A phenylalanine on a helix rich in arginines is the landmark of this site on dephospho-CoA kinase from Planctomycetota. Facing it is a helical minibinder of 63 residues. All structures and binding effects described here are computed, not measured.

Target sequence: MSESSTTIGESPAQASRWKSGALPVVGLTGGVGGGKSAAAALLESRGAVVIDADSVGHEVLRHAEIAAQVVDRFGPRILGADQAIDRRALGRIVFDDPTARRDLEALLHPTMFEEFARTIGDAQRRADARLVVLDAAILLESNWDRACDLVVFVEAPRETRLARVQATRGWTADELDAREAAQWPVERKKSRADYVLVNDEDASCLESKVDRFVAWLEDESRCAGRPLPAPTSSDSPGAGPSPARHELRLDP

Starting binder: MSFTEAFFEKVVDLEGLTKSQLEKLFSEFMVENKEEFDKISEEERRIALELFHLLIPPPGNND

A model of the two together, with the target as the first chain:
């Protein structure tokens, strides 16, 4: 049993899974600076429909019905001069109050999960869609991987990841370390993955690895619509019966 | 002052930030406040990070 007391873990949409057909749903994760965005772009060019979970969340907070429920919970003091939610005022209330944080998640997640399910369902009807990719910053930390058919980990050595974030974002080593400390350690993330995309070389190497992954994925899905992987038991922290130990690792 | 109050004071007047700019500010703030951040449980860090991404930037990508 997962944390049955959490409203997030017990949503009917989460329990029903988001998948509505045979099209694979792939959770994408990796270390900070590992090239997850590059992998997502390559997957998209190969027929992936990519769900950016942050973008979905931002849009849900703008829904009039959701905004009204949020104001009802947190009071009109979170409204700005334009009668829209002042997200900074809301943030000040919820970030120091764990109950408030969970209440806000409970208000937003059902509609976010409906949008995930809608996007997956729409993708099933597209002739050019070959998979759906869920790109979420907290995929594993929130157990959203349980709604995916498999998890792909984009791997690169720390020194490579640091060089990339320094060159593209201007981050220091301390900033990379701090960002990583807010997430699971890379080894823990990797242990939950069914497939590893190694991105420690140039872009052409990643392209060929993505091509091999897509070919492998289509072969795996040909025989049936596959059920979601069994969830890991909440009272057993070890490896569950899920396929997290899948051996299809395509290192260069 | 709590970790989250200090962060929101730092960003209170910053509008129109891109996702990349906001992530940079968050990472800088974590470096400056590492001791307080390290006291937060793993679950509380997850929720805080989720809400940070949800509440602060408008949707969009400038990277």
């Amino acid at each position: 049993m997962s944390e049955s007391s959490t409203t997030i873990g017990e949503s009917p949409a989460q329990a029903s899974r988001w998948k509505s057909g045979a099209l694979p749903v792939v959770g994408l994760t990796g270390g900070v600076g590992g090239g997850k965005s590059a992998a997502a772009a390559l997957l998209e060019s190969r027929g992936a429909v990519v769900i950016d979970a942050d973008s979905v969340g931002h849009e849900v907070l703008r829904h009039a019905e959701i905004a009204a429920q949020v104001v009802d919970r947190f009071g009109p003091r979170i409204l700005g001069a334009d009668q829209a939610i002042d997200r900074r005022a809301l943030g000040r209330i919820v970030f120091d109050d764990p109950t408030a944080r969970r209440d806000l998640e409970a208000l937003l997640h059902p509609t976010m999960f409906e949008e995930f399910a809608r996007t997956i369902g729409d993708a099933q009807r597209r002739a050019d869609a070959r998979l759906v990719v869920l790109d979420a910053a907290i995929l594993l930390e929130s157990n959203w991987d349980r709604a995916c058919d498999l998890v792909v980990f984009v791997e690169a050595p720390r020194e490579t990841r640091l060089a990339r974030v320094q060159a593209t974002r201007g981050w220091t080593a301390d900033e990379l370390d701090a960002r990583e400390a807010a997430q699971w350690p890379v080894e823990r993330k990797k242990s939950r993955a069914d497939y590893v995309l190694v991105n420690d070389e140039d872009a052409s190497c990643l392209e060929s690895k993505v091509d091999r992954f897509v070919a492998w994925l289509e072969d795996e899905s040909r025989c049936a619509g596959r059920p979601l992987p069994a969830p890991t038991s909440s009272d057993s922290p070890g490896a569950g019966p899920s396929p997290a130990r899948h051996e299809l690792r395509l290192d260069p | 002052m709590s970790f989250t109050e200090a962060f929101f004071e730092k960003v209170v007047d910053l509008e129109g930030l891109t996702k990349s700019q906001l992530e940079k500010l968050f990472s800088e703030f974590m470096v400056e406040n590492k001791e307080e951040f390290d006291k937060i449980s793993e679950e509380e860090r997850r929720i805080a990070l989720e809400l940070f991404h949800l509440l602060i930037p408008p949707p969009g990508n400038n990277d």

Each round mutates the parent, meaning the best binder so far, and only a predicted improvement replaces it.

Is the E42Q variant predicted to be a poorer binder than the starting design?

Result: No, an equivalent one, so the parent stays. The binder trades a salt bridge with target R188 for a hydrogen bond to the backbone of target Q183, apparently an even exchange.

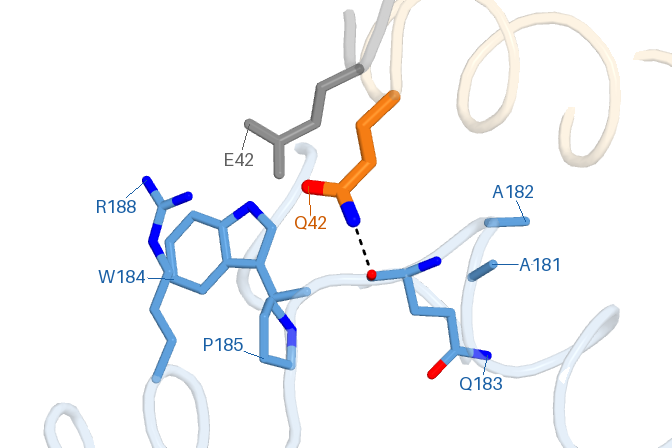
E42Q near target Q183 and R188, with the old side chain gray, the new one orange and target residues blue. The close-ups each come from a single predicted structure, whose polar contacts are dashed; the text counts only contacts that most of the models share.

In the model, does S27V tighten or loosen the complex?

Result: It tightens it greatly, and the variant becomes the parent. On binder helix 2, serine touches only target E175, while valine also reaches W171 and R179. Its branched, nonpolar side chain probably fits better against the tryptophan ring and the carbon stems of the charged residues.

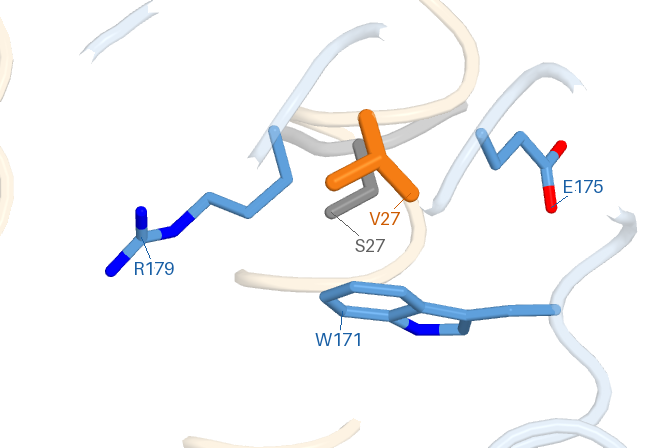
S27V with target W171, E175 and R179.

F37Y: good idea or bad idea for binding?

Result: Bad idea; predicted binding drops. The tyrosine on binder helix 3 hydrogen-bonds to the target backbone at A178 and A182, but salt bridges to target R102 and E105 disappear elsewhere. The new bonds may not repay those losses and the cost of stripping water from a hydroxyl.

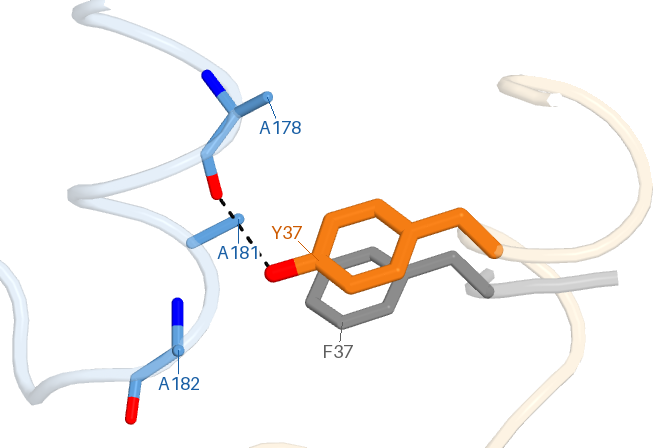
F37Y beside target A178, A181 and A182.

Could you say whether the binder is expected to attach better after E23L?

Result: No, far less well. Glutamate only grazes target R169 and W171, whereas leucine rests against W171. The contacts hardly explain so large a drop, though removing a negative charge near target arginines may contribute.

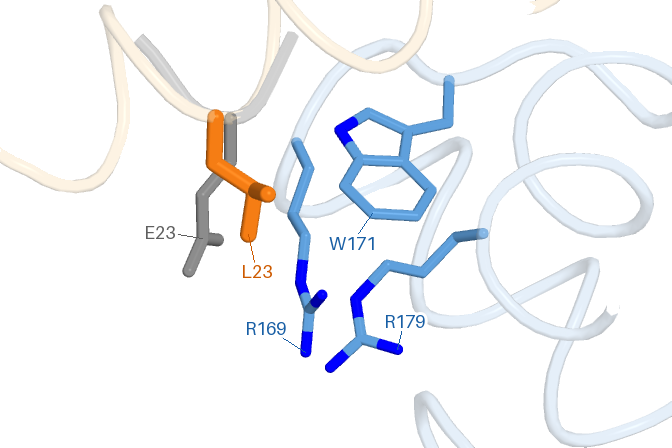
E23L among target R169, W171 and R179.

Is the P57V variant a poorer binder in the prediction?

Result: No, a better one, and V57 is carried forward. Proline in this binder loop barely reaches the target, while valine makes a backbone hydrogen bond to target R87. Removing the proline ring may free the backbone to settle there.

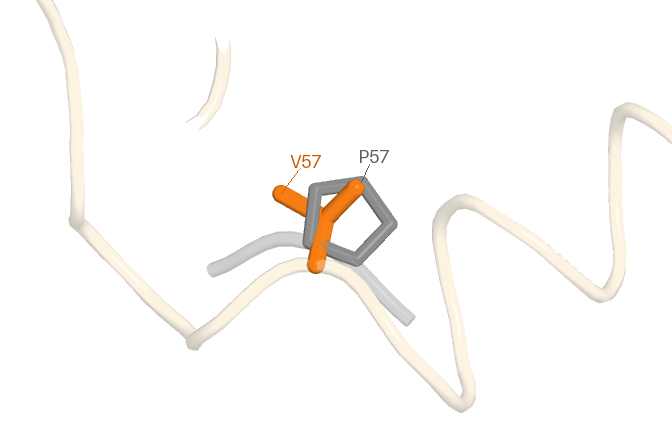
P57V in the binder, with no target residue close enough to be drawn.

Does V12K tighten or loosen the modelled complex?

Result: Neither, and the parent is retained. Lysine keeps the backbone hydrogen bond to target R88 but gives up valine's packing against target R88 and R92, which suggests that this packing is dispensable.

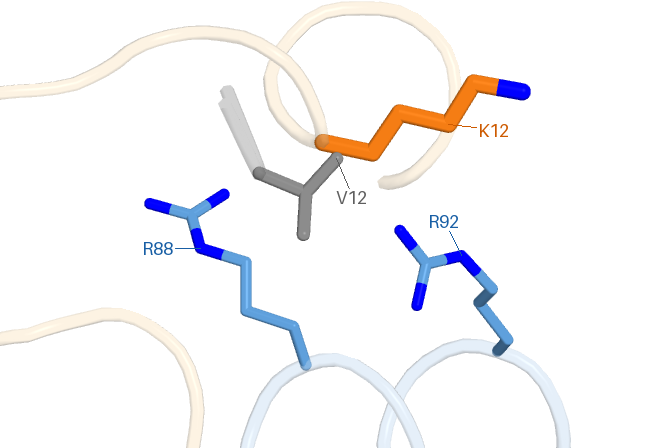
V12K next to target R88 and R92.

How about T4N+E5K: good idea or bad?

Result: Neither, really; predicted binding holds steady. On binder helix 1, N4 largely loses touch with target F95 and R101. K5 removes a like-charge pairing with target D96 and bonds backbone to backbone with F95. The effects may cancel, or both may be small.

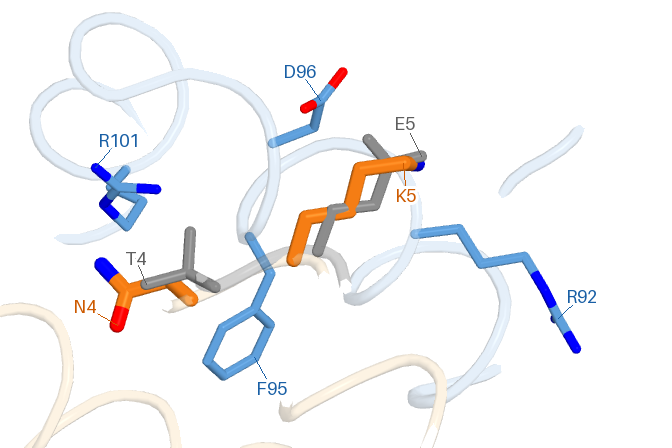
T4N+E5K with target F95, D96 and R101.

Would you say the binder attaches better after D13L?

Result: No, it is predicted to attach about as before. The binder loop loses its salt bridge with target R92, and leucine hardly meets the target. Salt bridges often add little when water competes for both partners.

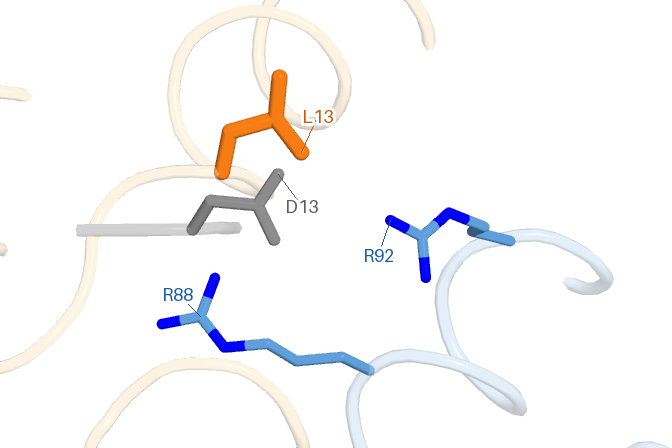
D13L near target R88 and R92.

Is L49R expected to make a poorer binder than the parent?

Result: Yes, a far poorer one. Leucine on binder helix 4 lies against target R179. Arginine touches target Q183 instead and brings its positive charge close to R179, so repulsion and lost nonpolar contact are likely causes.

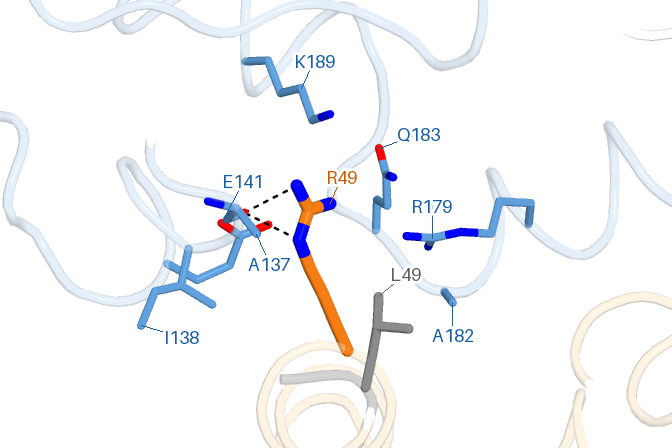
L49R among target R179, A182 and Q183.

In the computation, does E5Y+F8A tighten or loosen the complex?

Result: Neither, so neither mutation is kept. Alanine still touches target F95 but cannot reach G91 and R92, while tyrosine removes the negative charge near target D96 and adds a backbone bond with F95. Either the large ring at binder position 8 is expendable or Y5 compensates.

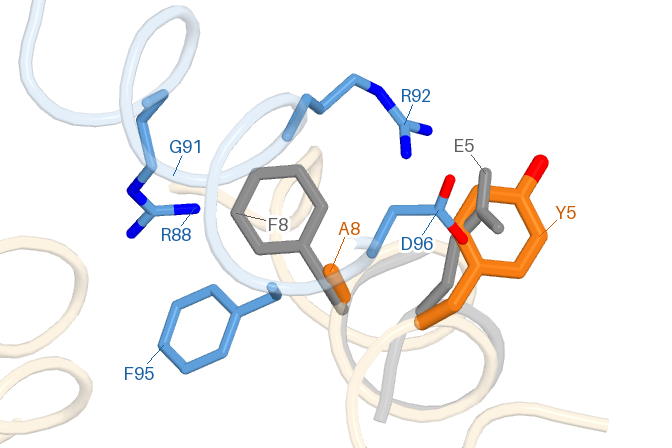
E5Y+F8A with target G91, R92, F95 and D96.

And L55E: good idea or bad for binding?

Result: Bad idea; computed binding falls sharply. Leucine on binder helix 4 nestles against target R87, L90 and F95. Glutamate forms a salt bridge with R87 but abandons L90 and F95, and the charge pair seems a poor substitute for covering that hydrophobic patch.

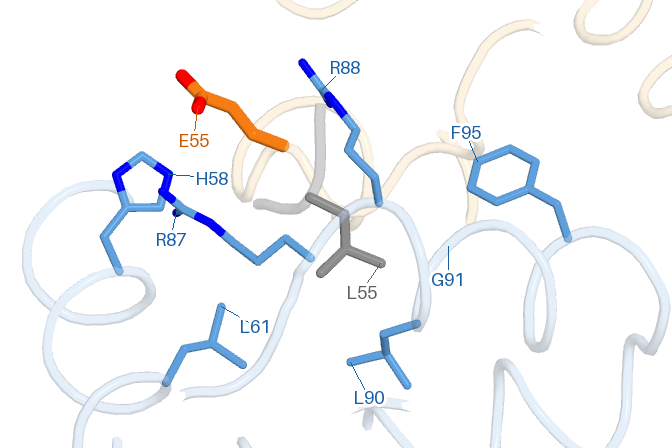
L55E among target H58, R87, L90 and F95.

Could you tell whether the binder attaches better with P59S?

Result: No, predicted attachment is about the same. Proline leans on target H58 and R87, whereas serine scarcely reaches them, so this loop contact appears to contribute little.

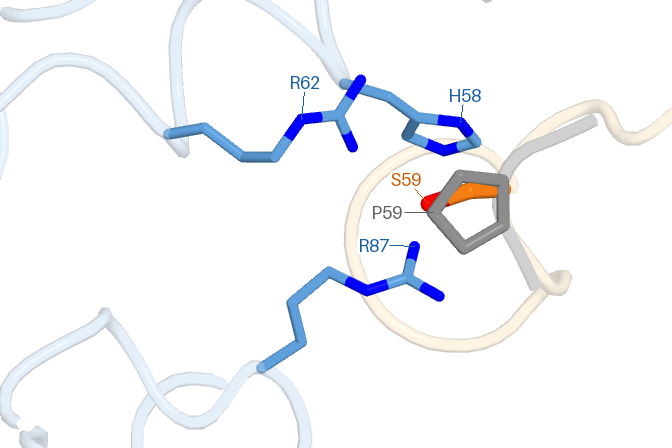
P59S near target H58, R62 and R87.

Is the F26Y variant modelled as a poorer binder?

Result: No, as a better one, and it becomes the parent. Neither ring on binder helix 2 makes lasting contact with the target, so the contacts do not explain the gain. An effect on the binder's own fold is possible.

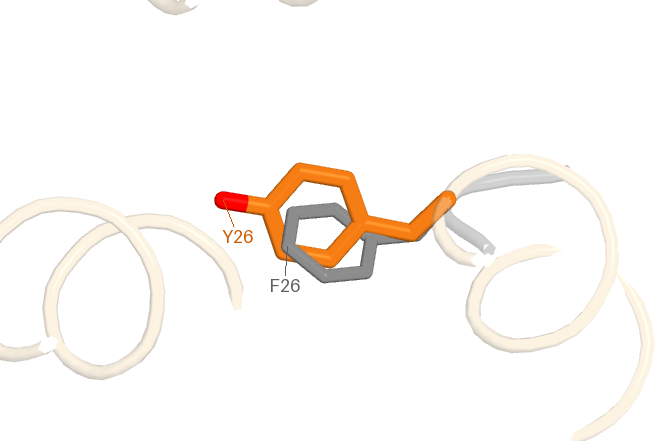
F26Y in the binder, with no target residue near enough to appear.

Does E44W tighten or loosen the predicted complex?

Result: It loosens it. Tryptophan lies against target P98 and R101 but forfeits the salt bridge with R101. Nearby, binder R46 loses its salt bridge with target E105, and binder E50 its hydrogen bond to target H109. The bulky ring may disturb this polar network.

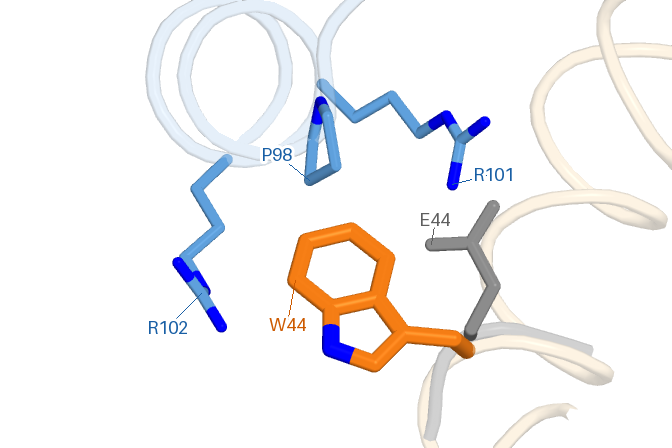
E44W beside target P98, R101 and R102.

V27A+I56L: good idea or bad?

Result: Bad idea; predicted affinity drops steeply. Alanine keeps contact with target W171 and E175 but loses R179, while either residue at binder position 56 touches target F95. Serine also falls short of R179, making V27A the likelier cause, though this round does not separate the mutations.

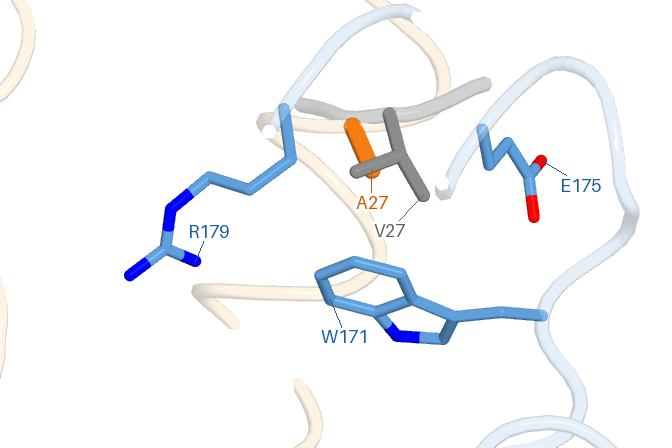
V27A with target W171, E175 and R179.

Could you say whether V12K+E42Q helps the binder attach?

Result: Yes, it is predicted to attach better, and both mutations join the parent. Binder Q42 gives up the salt bridge with target R188, settles against Q183 and W184, and hydrogen-bonds to the W184 backbone. Binder K12 retains only the backbone bond to target R88. Each mutation is neutral alone in an earlier parent, so the gain may depend on their pairing or on the changed background.

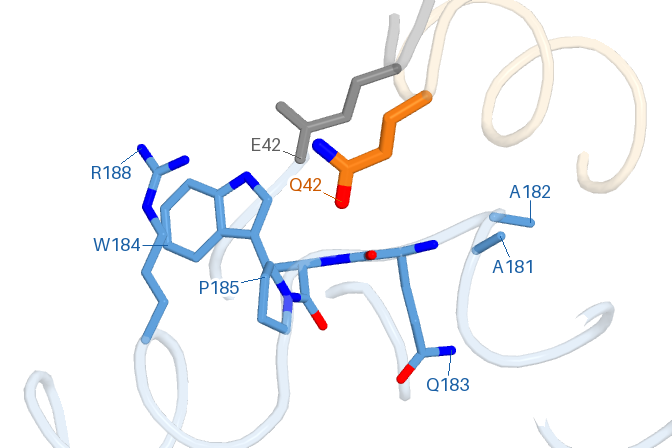
E42Q beside target Q183, W184 and R188.

Is F8H+K12Y computed to be a poorer binder than the parent?

Result: Yes, a poorer one. Tyrosine restores packing against target R88 and R92, while histidine keeps target F95 but loses G91 and R92. F8A sheds the same contacts in a neutral pair, so that loss alone is a weak explanation. Histidine's polarity or tyrosine's bulk could be responsible.

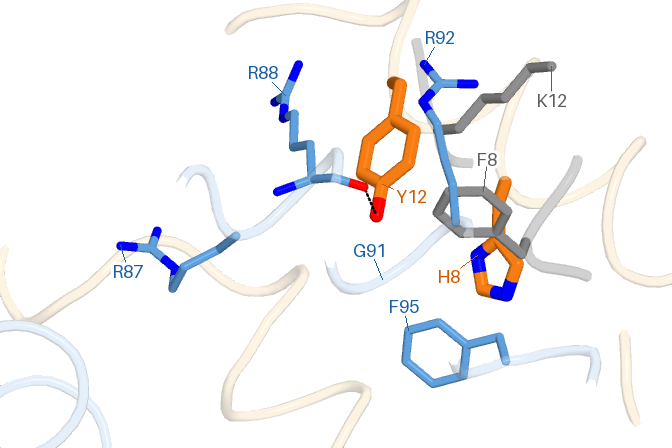
F8H+K12Y with target R88, G91, R92 and F95.

In the model, does L55T tighten or loosen the complex?

Result: It loosens it, and the parent stands. Threonine touches target L90 and G91 but loses F95 and R87, including the backbone bond to R87. Like glutamate, it probably covers the hydrophobic patch less well than leucine.

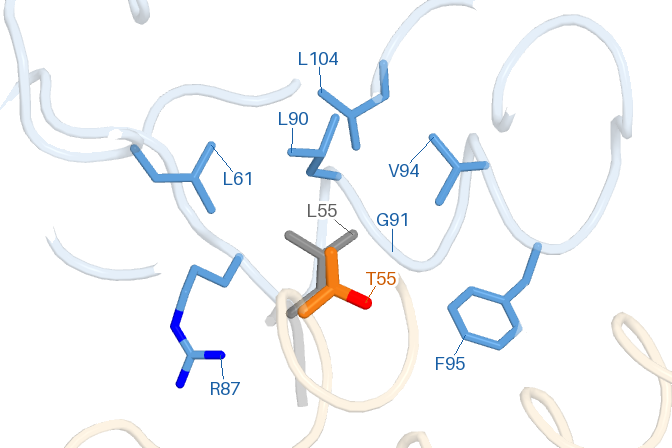
L55T among target R87, L90, G91 and F95.

The best design overall carries V12K+F26Y+S27V+E42Q+P57V. It is predicted to bind far better than the start, and its interface is modelled with confidence.

Final binder: MSFTEAFFEKVKDLEGLTKSQLEKLYVEFMVENKEEFDKISQEERRIALELFHLLIVPPGNND

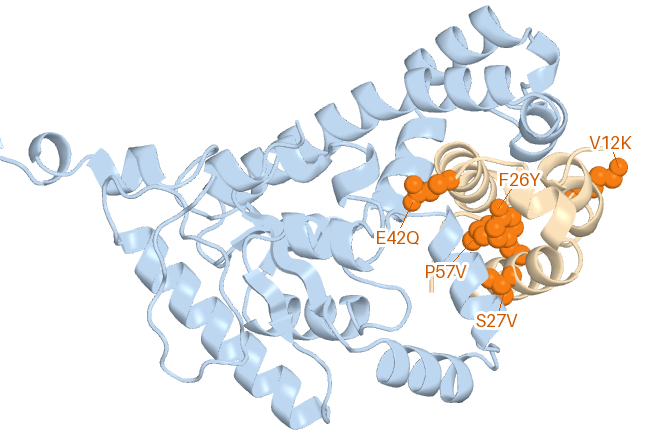
The final complex, with the target pale blue, the binder pale orange and the side chains that differ from the start as orange spheres.

What, then, does this target want from a binder?

The predictions favor aliphatic side chains at the main contacts: binder L55 against target L90 and F95, binder V27 against target W171, E175 and R179, and binder L49 against that same arginine. Around them, they favor glutamate at binder position 23, near target R179, and at position 44, paired with target R101. Binder position 57 does better with valine than proline, probably through its backbone bond to target R87. Tyrosine is preferred at binder position 26 and phenylalanine at 37, while K12 and Q42 show a benefit only when tried together. Binder loop positions 13 and 59 tolerate the substitutions tried.

The predictions disfavor polar residues at binder position 55, a positive charge at 49, a side chain smaller than valine at 27, hydrophobic replacements for the glutamates at 23 and 44, and the F8H+K12Y pair. Although this surface is highly charged, they favor keeping its nonpolar patches covered over trading that cover for another salt bridge.